The starting design is a nanobody set against a largely helical target, a hemerythrin-like domain-containing protein from a Gammaproteobacteria bacterium. Every structure and binding outcome described here is computed, and none is measured.

Target sequence: MAYFKWEADLDVYVEKMNDQHKHLIGLMETLYQVNESGSGKEAVIDAVKNLMDYVVIHFRDEEAHMEAINFHGVEAHKQIHQHLLDDLNKFAKDFVVGDEKKLSGEFMAFLSLWINVHIVAIDTKYSADD

Starting nanobody: EVQLVESGGGLVQAGGSLRLSCAASGFTGGLLMSYWYRQAPGKEREWVAAIDPGDYEAYADSVKGRFTISRDNSKNTVYLQMNSLKPEDTAVYYCNVDILIRRYRSGDYWGQGTQVTVSS

A model of the two together, with the target as the first chain:
């Protein structure tokens, strides 16, 4: 059973964003499986990098969509996106230089919270009039 | 029925401080994105600050370093601590809160506003 899984209730009714959310969920599941399997620190680092690279693309595309629909909260979301990216970058750097061989349960819980909060709190704004 | 009650506005001298509150009630879910906006007479409404459920904060350039947004999930309340107030901060302040209605759906709600007046 997948730890991170797409469900129909995550649908934000924008095909491009749904496709990107599915890809994000897939990258998070890969990270979880690599982290739990004992595949080694380099494999965990690679999975984190893949996730972070895609998060940058997703946030950029999401912000462009928010601008296109004149969403009132676009500037707030841009700042929050950047703060999250900064925290993820710092965590990744600390993990690379540190002695730990796998990501902590606390960090994995943070990622799980973030995906749920991001889709519900931020991305469902594309569903007008609900 | 969902209700938002803003409070904490008033008259304050320049350099002073106020703390605004936006208390949400009438629902069983939680607060999602929360925003503060303001509107001065004759001007368009402008965004001031925001906080997400993970406590990431965002601020308009004009208030960075002076205003702090925060929240208390146990009270479903969002706060705006306003320090070093200037006459140009005079406005009606509005909270806008996304409230979880069901599993992956939210409702967007606005308060009626609270007046902040900063005298020089």
């Amino acid at each position: 059973m997948a730890y991170f899984k797409w469900e129909a209730d995550l649908d934000v009714y924008v095909e491009k964003m749904n496709d990107q959310h599915k890809h994000l969920i897939g990258l998070m599941e890969t990270l979880y499986q690599v982290n739990e399997s004992g595949s080694g620190k380099e494999a965990v680092i690679d999975a984190v990098k893949n996730l972070m690279d895609y998060v940058v693309i997703h946030f950029r595309d999401e912000e462009a969509h928010m601008e296109a629909i004149n969403f009132h909260g676009v500037e707030a979301h841009k700042q929050i996106h950047q703060h999250l990216l900064d925290d993820l970058n710092k965590f990744a750097k600390d993990f690379v230089v540190g002695d730990e061989k796998k990501l902590s349960g606390e960090f994995m819980a943070f990622l799980s919270l973030w995906i749920n909060v991001h889709i519900v709190a931020i991305d469902t704004k594309y569903s007008a009039d609900d | 029925e969902v209700q938002l009650v803003e409070s904490g506005g008033g008259l304050v001298q320049a350099g002073g401080s106020l703390r605004l509150s936006c208390a949400a009630s009438g629902f069983t879910g939680g607060l999602l994105m929360s925003y503060w906006y303001r509107q001065a007479p004759g001007k368009e409404r402008e965004w001031v600050a925001a906080i997400d459920p993970g406590d990431y904060e965002a601020y308009a350039d004009s208030v960075k370093g002076r205003f702090t947004i925060s929240r208390d999930n146990s009270k479903n309340t969002v706060y705006l601590q306003m320090n070093s107030l200037k006459p140009e901060d005079t406005a009606v302040y509005y909270c806008n809160v996304d409230i979880l209605i069901r599993r992956y759906r939210s409702g967007d709600y606005w308060g009626q506003g609270t007046q902040v007046t900063v005298s020089s």

Residues are numbered sequentially along each chain, without an antibody numbering scheme. The binder's CDR1 and CDR2 lie along the target helix carrying Ala76, His77, Ile80 and His83, and also reach Val117 to Ala121. Framework residues Tyr37 and Trp47 meet the target around His72 and Glu75, while CDR3 touches its Asp9, Leu10 and Lys125. Each mutant is made from, and compared with, the best design so far, called the template.

## Ala58Arg and Arg103Leu

With Ala58Arg and Arg103Leu, the binder is predicted to hold the target far less firmly. In CDR2, Ala58 rests against target Ala76 and Gln79, whereas Arg103 in CDR3 only grazes target Asp9. The mutant cannot be placed reliably. A long arginine may not fit where a methyl group meets the helix, but the two mutations cannot be separated.

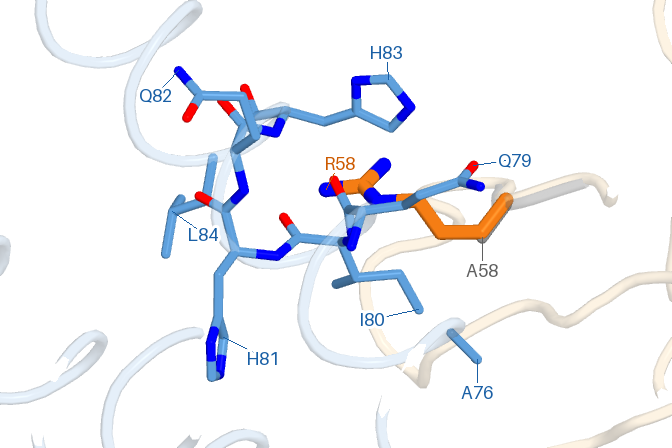
Ala58Arg, laid onto the template's pose near target Ala76 and Gln79, with the old side chain gray, the new one orange and target residues blue. These views use one predicted model apiece and draw its polar contacts as dashes; the description keeps to bonds found in a majority of the models.

## Pro53Tyr, Asn96Arg and Tyr104Arg

The binder next receives Pro53Tyr, Asn96Arg and Tyr104Arg, and predicted binding is essentially unchanged. Tyr53 keeps the proline's contact with target Val117 and adds Leu113. Arg96 hydrogen-bonds to and lies against target His72, which the asparagine hardly reached, while binder Tyr37 loses its packing there. Arg104 trades packing on target Asp9 and Leu10 for a hydrogen bond to Tyr13. Gains and losses may cancel, and the template stands.

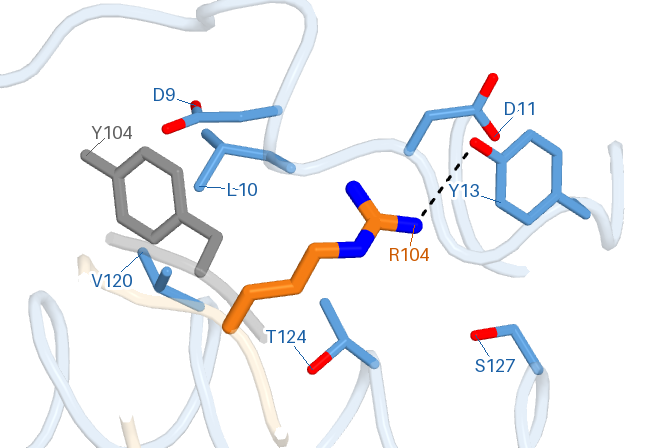
Tyr104Arg beside target Asp9, Leu10 and Tyr13.

## Met33Arg

With Met33Arg in place, the binder falls far short of the template in predicted binding. In CDR1, Met33 lies against target His77 and Ile80. The arginine touches Ile80 and Ile122 and hydrogen-bonds to His77, but binder Tyr35 loses its own bond to that histidine. This disruption, or a bulky positive group near target Lys125, may explain the cost.

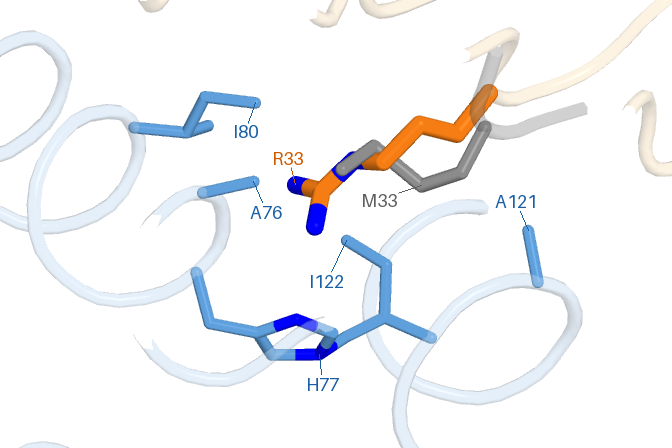
Met33Arg among target His77, Ile80 and Ile122.

## Asp52Glu and Tyr104His

Asp52Glu and Tyr104His leave the nanobody about an equally good binder in the model. The longer acid in CDR2 still leans on target Ile80, and the smaller ring in CDR3 keeps target Asp9 but loses Leu10. Both substitutions appear tolerated, though neither is retained.

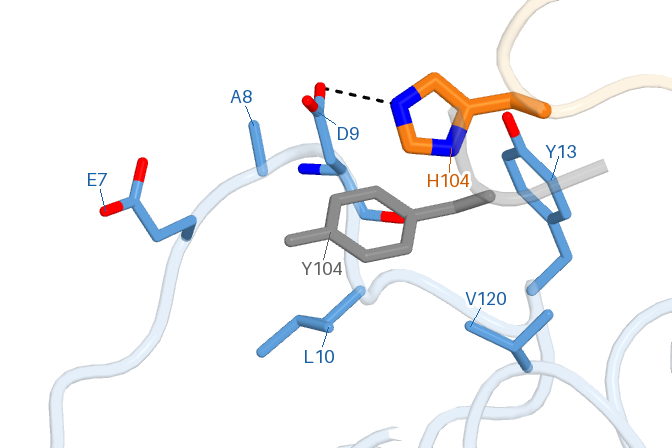
Tyr104His near target Asp9 and Leu10.

## Asp98Phe and Arg105Gly

With Asp98Phe and Arg105Gly, both in CDR3, the predicted hold on the target is much weaker. No dependable pose emerges. Asp98 forms a salt bridge with target Lys125 that phenylalanine cannot make, which is the more obvious suspect. Arg105 has no stable target contact, although a glycine there could loosen the loop.

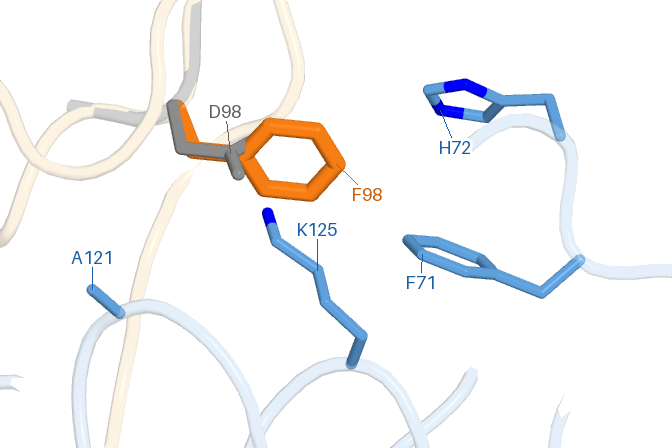
Asp98Phe, laid onto the template's pose near target His72 and Lys125.

## Tyr35Trp, Ala58Met and Arg103Asp

Tyr35Trp, Ala58Met and Arg103Asp are introduced together, and the computed outcome is a steep decline. Tyr35 sits on target Ala76 and hydrogen-bonds to His77; tryptophan is bulkier and lacks the hydroxyl. Methionine may crowd the same helix, and Asp103 brings a like charge toward target Asp9. With the binder's placement uncertain, any of these could be responsible.

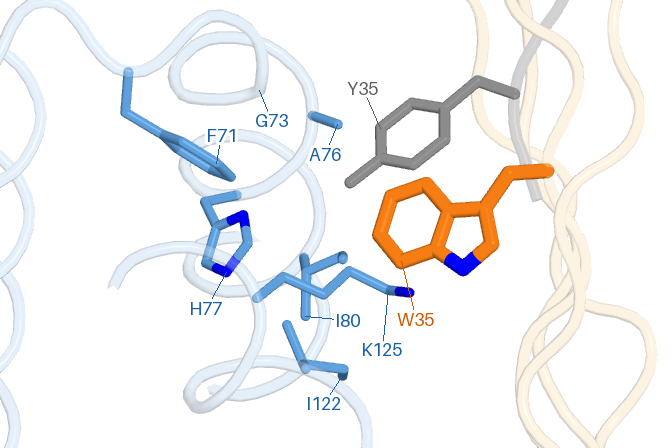
Tyr35Trp beside target Ala76 and His77.

## Arg103Tyr

With Arg103Tyr in place, the binder roughly matches the template in predicted binding, and the template is kept. Like arginine, tyrosine only brushes target Asp9. Position 103 seems to contribute little in this pose, which shifts suspicion toward the accompanying mutations in the earlier mutants at this site.

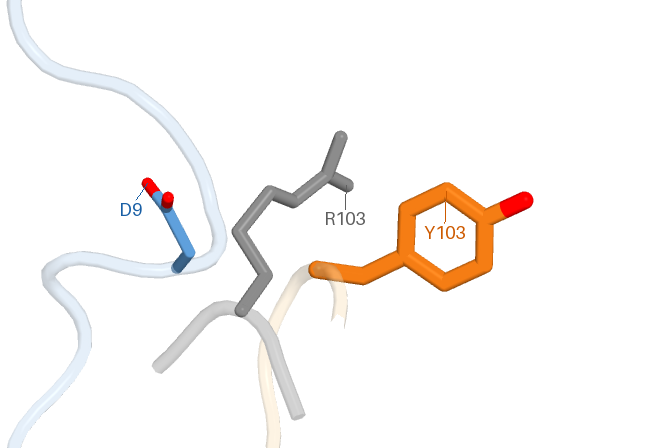
Arg103Tyr next to target Asp9.

## Tyr56Asn and Arg105Trp

Tyr56Asn and Arg105Trp leave a far weaker predicted binder. In CDR2, Tyr56 spreads its ring across target Ile80, His83 and Leu84 and hydrogen-bonds to Asp87. Asparagine is probably too short and polar to do both jobs. The mutant finds no convincing pose, however, and the added bulk at the previously unengaged position 105 may contribute.

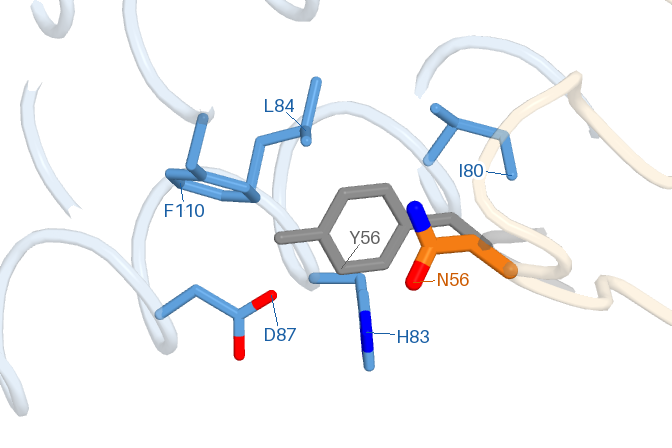
Tyr56Asn facing target Ile80, His83, Leu84 and Asp87.

## Tyr104Arg

With Tyr104Arg alone, the binder is predicted to hold the target more firmly, and this mutant becomes the template. The arginine gives up the tyrosine's packing on target Asp9 and Leu10 and merely skims Thr124, while binder Asp108 gains a hydrogen bond to target His72. The arginine's own contacts do not explain the gain, which may come from CDR3 settling differently.

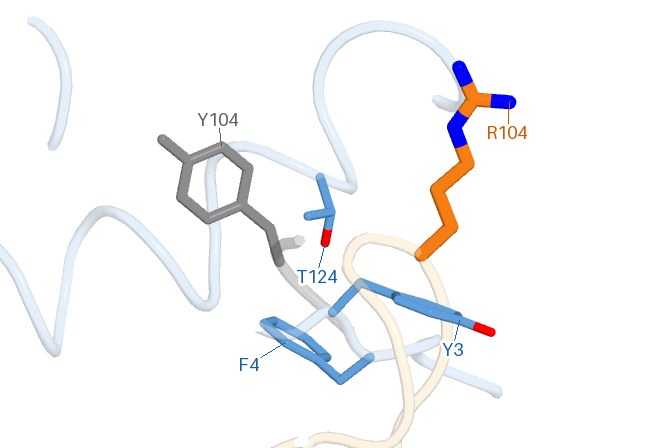
Tyr104Arg near target Thr124, with the old binder laid onto the new pose.

## Asp108Glu

Asp108Glu is made in CDR3, with no appreciable change in computed binding. The longer acid preserves the hydrogen bond to target His72. The pose shifts, Asp98 recovers the salt bridge to target Lys125 that is absent in the current template, and Arg104 meets target Asp9. These extra contacts bring no evident benefit, and Asp108 stays.

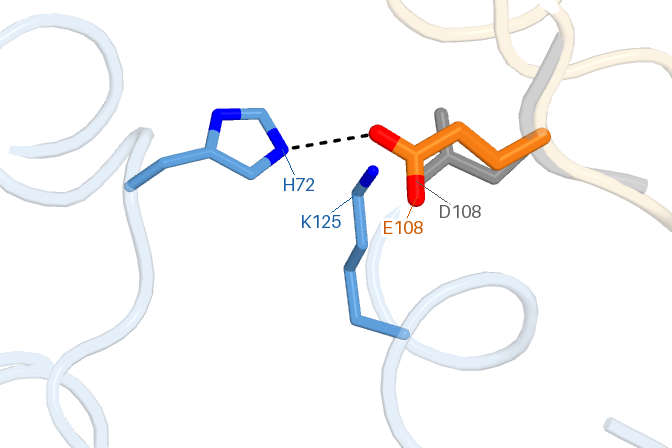
Asp108Glu near target His72 and Lys125, with the old binder laid onto the new pose.

## Pro53Arg and Tyr59Leu

With Pro53Arg and Tyr59Leu in place, the binder is predicted to underperform the template. These CDR2 positions keep their contacts, Arg53 against target Val117 and Leu59 through its backbone to Gln79. Binder Asp98 even pairs with target Lys125, and Arg104 bonds to target Tyr13. The contacts do not account for the decline; a charge beside nonpolar Val117 or the loss of the ring at 59 might.

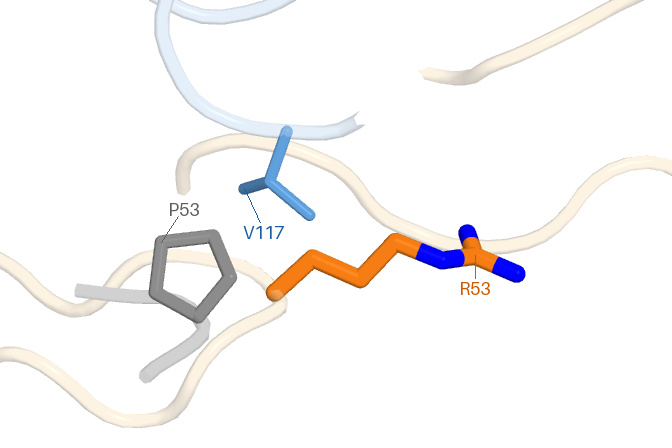
Pro53Arg against target Val117.

## Tyr35Val and Tyr56Trp

Tyr35Val and Tyr56Trp make the nanobody a much weaker binder in the prediction. In this template, Tyr35 covers target His72, Gly73 and Ala76 and bonds to His77, while Tyr56 extends its contacts to target Phe110 and Trp114. Valine lacks the reach of the first, and tryptophan may overfill the site of the second. Both hydroxyls are lost and no reliable pose remains, so the blame cannot be divided.

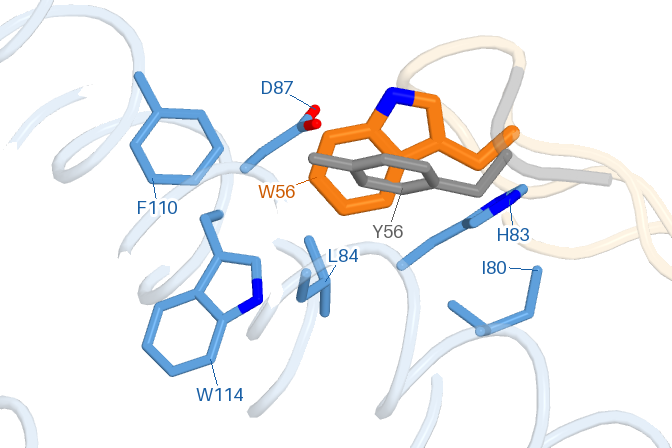
Tyr56Trp among target His83, Leu84, Asp87, Phe110 and Trp114.

## Tyr59Phe

With Tyr59Phe, the modelled binder holds the target about as firmly as before. The hydrogen bond to target Gln79 comes from the backbone and persists, so the hydroxyl appears dispensable. The template is unchanged.

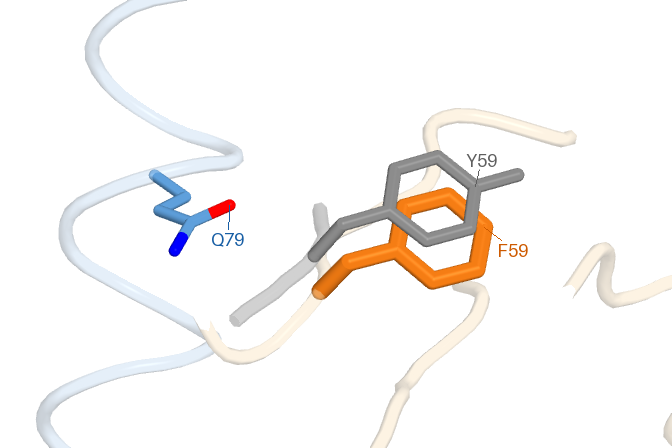
Tyr59Phe beside target Gln79.

## Met33Asp and Gly54Leu

Met33Asp and Gly54Leu are added to the binder, and the predicted outcome is an improvement. Asp33 exchanges the methionine's packing for a hydrogen bond to target His77 and a salt bridge to Lys125. In CDR2, where glycine made no lasting contact, Leu54 nestles against target Phe110, Leu113 and Trp114. The pose shifts: binder Asp98 also pairs with Lys125, while Tyr35 leaves target Gly73 and Asp108 releases His72.

An acid near the lysine fits the poor showing of arginine at 33, and leucine suits a nonpolar patch, but neither mutation is tested alone. Both enter the template.

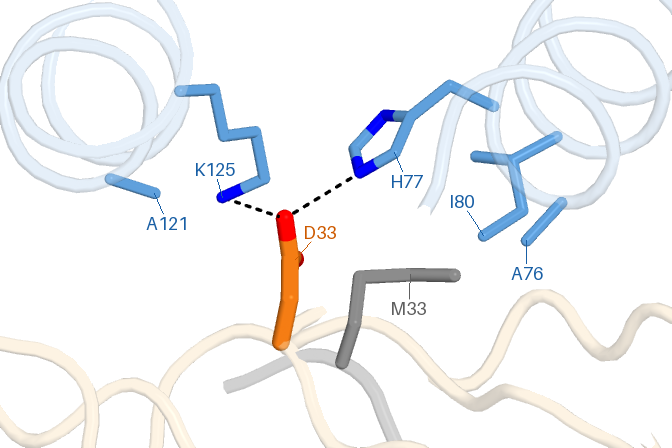
Met33Asp near target His77, Ile80 and Lys125.

## Tyr59Phe, Arg104His and Gly107Ser

With Tyr59Phe, Arg104His and Gly107Ser in place, the binder is predicted to outperform the template, and all three are kept. Phe59 retains the backbone bond to target Gln79. Arg104, which in this template forms salt bridges with target Glu7 and Asp9, gives way to a histidine that hydrogen-bonds to Asp9 and lies against Asp9, Leu10 and Val120. Ser107 loses the glycine's faint contact with target Thr124, and binder Arg105 now bonds to target Tyr13 and the Asp11 backbone. Since Tyr59Phe was neutral earlier, a rearranged CDR3 is the likelier cause, though no single mutation can be credited.

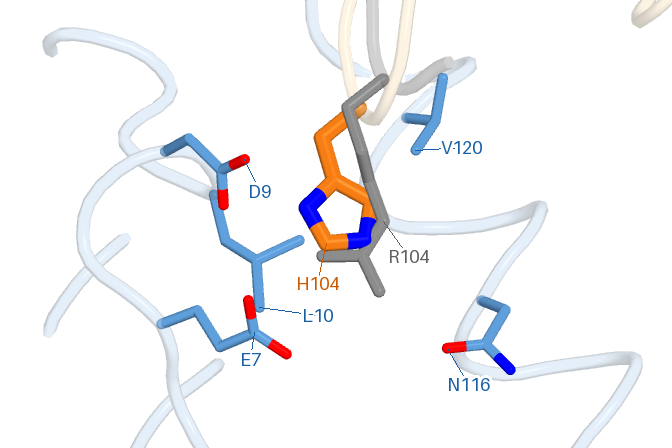
Arg104His among target Glu7, Asp9, Leu10 and Val120.

## The resulting design

The best design carries Met33Asp, Gly54Leu, Tyr59Phe, Tyr104His and Gly107Ser relative to the start. It is predicted to bind far better, with a confidently modelled interface.

Final nanobody: EVQLVESGGGLVQAGGSLRLSCAASGFTGGLLDSYWYRQAPGKEREWVAAIDPLDYEAFADSVKGRFTISRDNSKNTVYLQMNSLKPEDTAVYYCNVDILIRRHRSSDYWGQGTQVTVSS

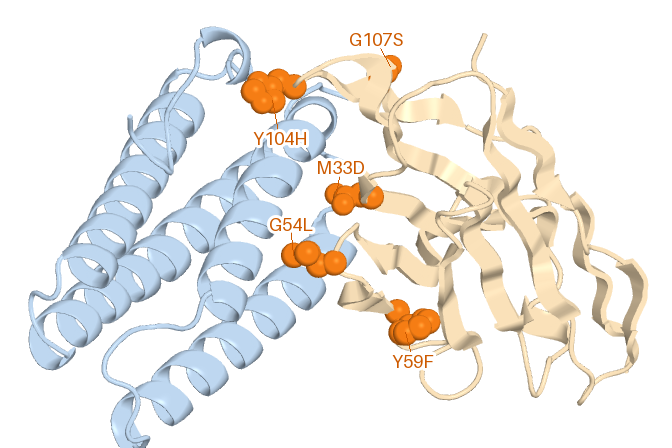
The final complex, with the target pale blue, the binder pale orange and side chains that differ from the start as orange spheres.

The predictions favor a binder that covers the target helix from Ala76 to Asp87 with tyrosines at 35 and 56, bonded to His77 and Asp87, and a small residue at 58. They also favor acids at 33 and 98 facing target Lys125, and a nonpolar side chain at 54 against Phe110, Leu113 and Trp114. Binder positions 103 to 105 do best with polar or basic groups facing the acidic target stretch from Glu7 to Tyr13, though 103 and 104 each tolerate alternatives. Position 59 binds through its backbone and accepts either tyrosine or phenylalanine.

The clearest thing to avoid is arginine at 33. Replacing Tyr35, Tyr56 or Asp98, or enlarging Ala58, also accompanies large predicted losses, although always in combination with other mutations.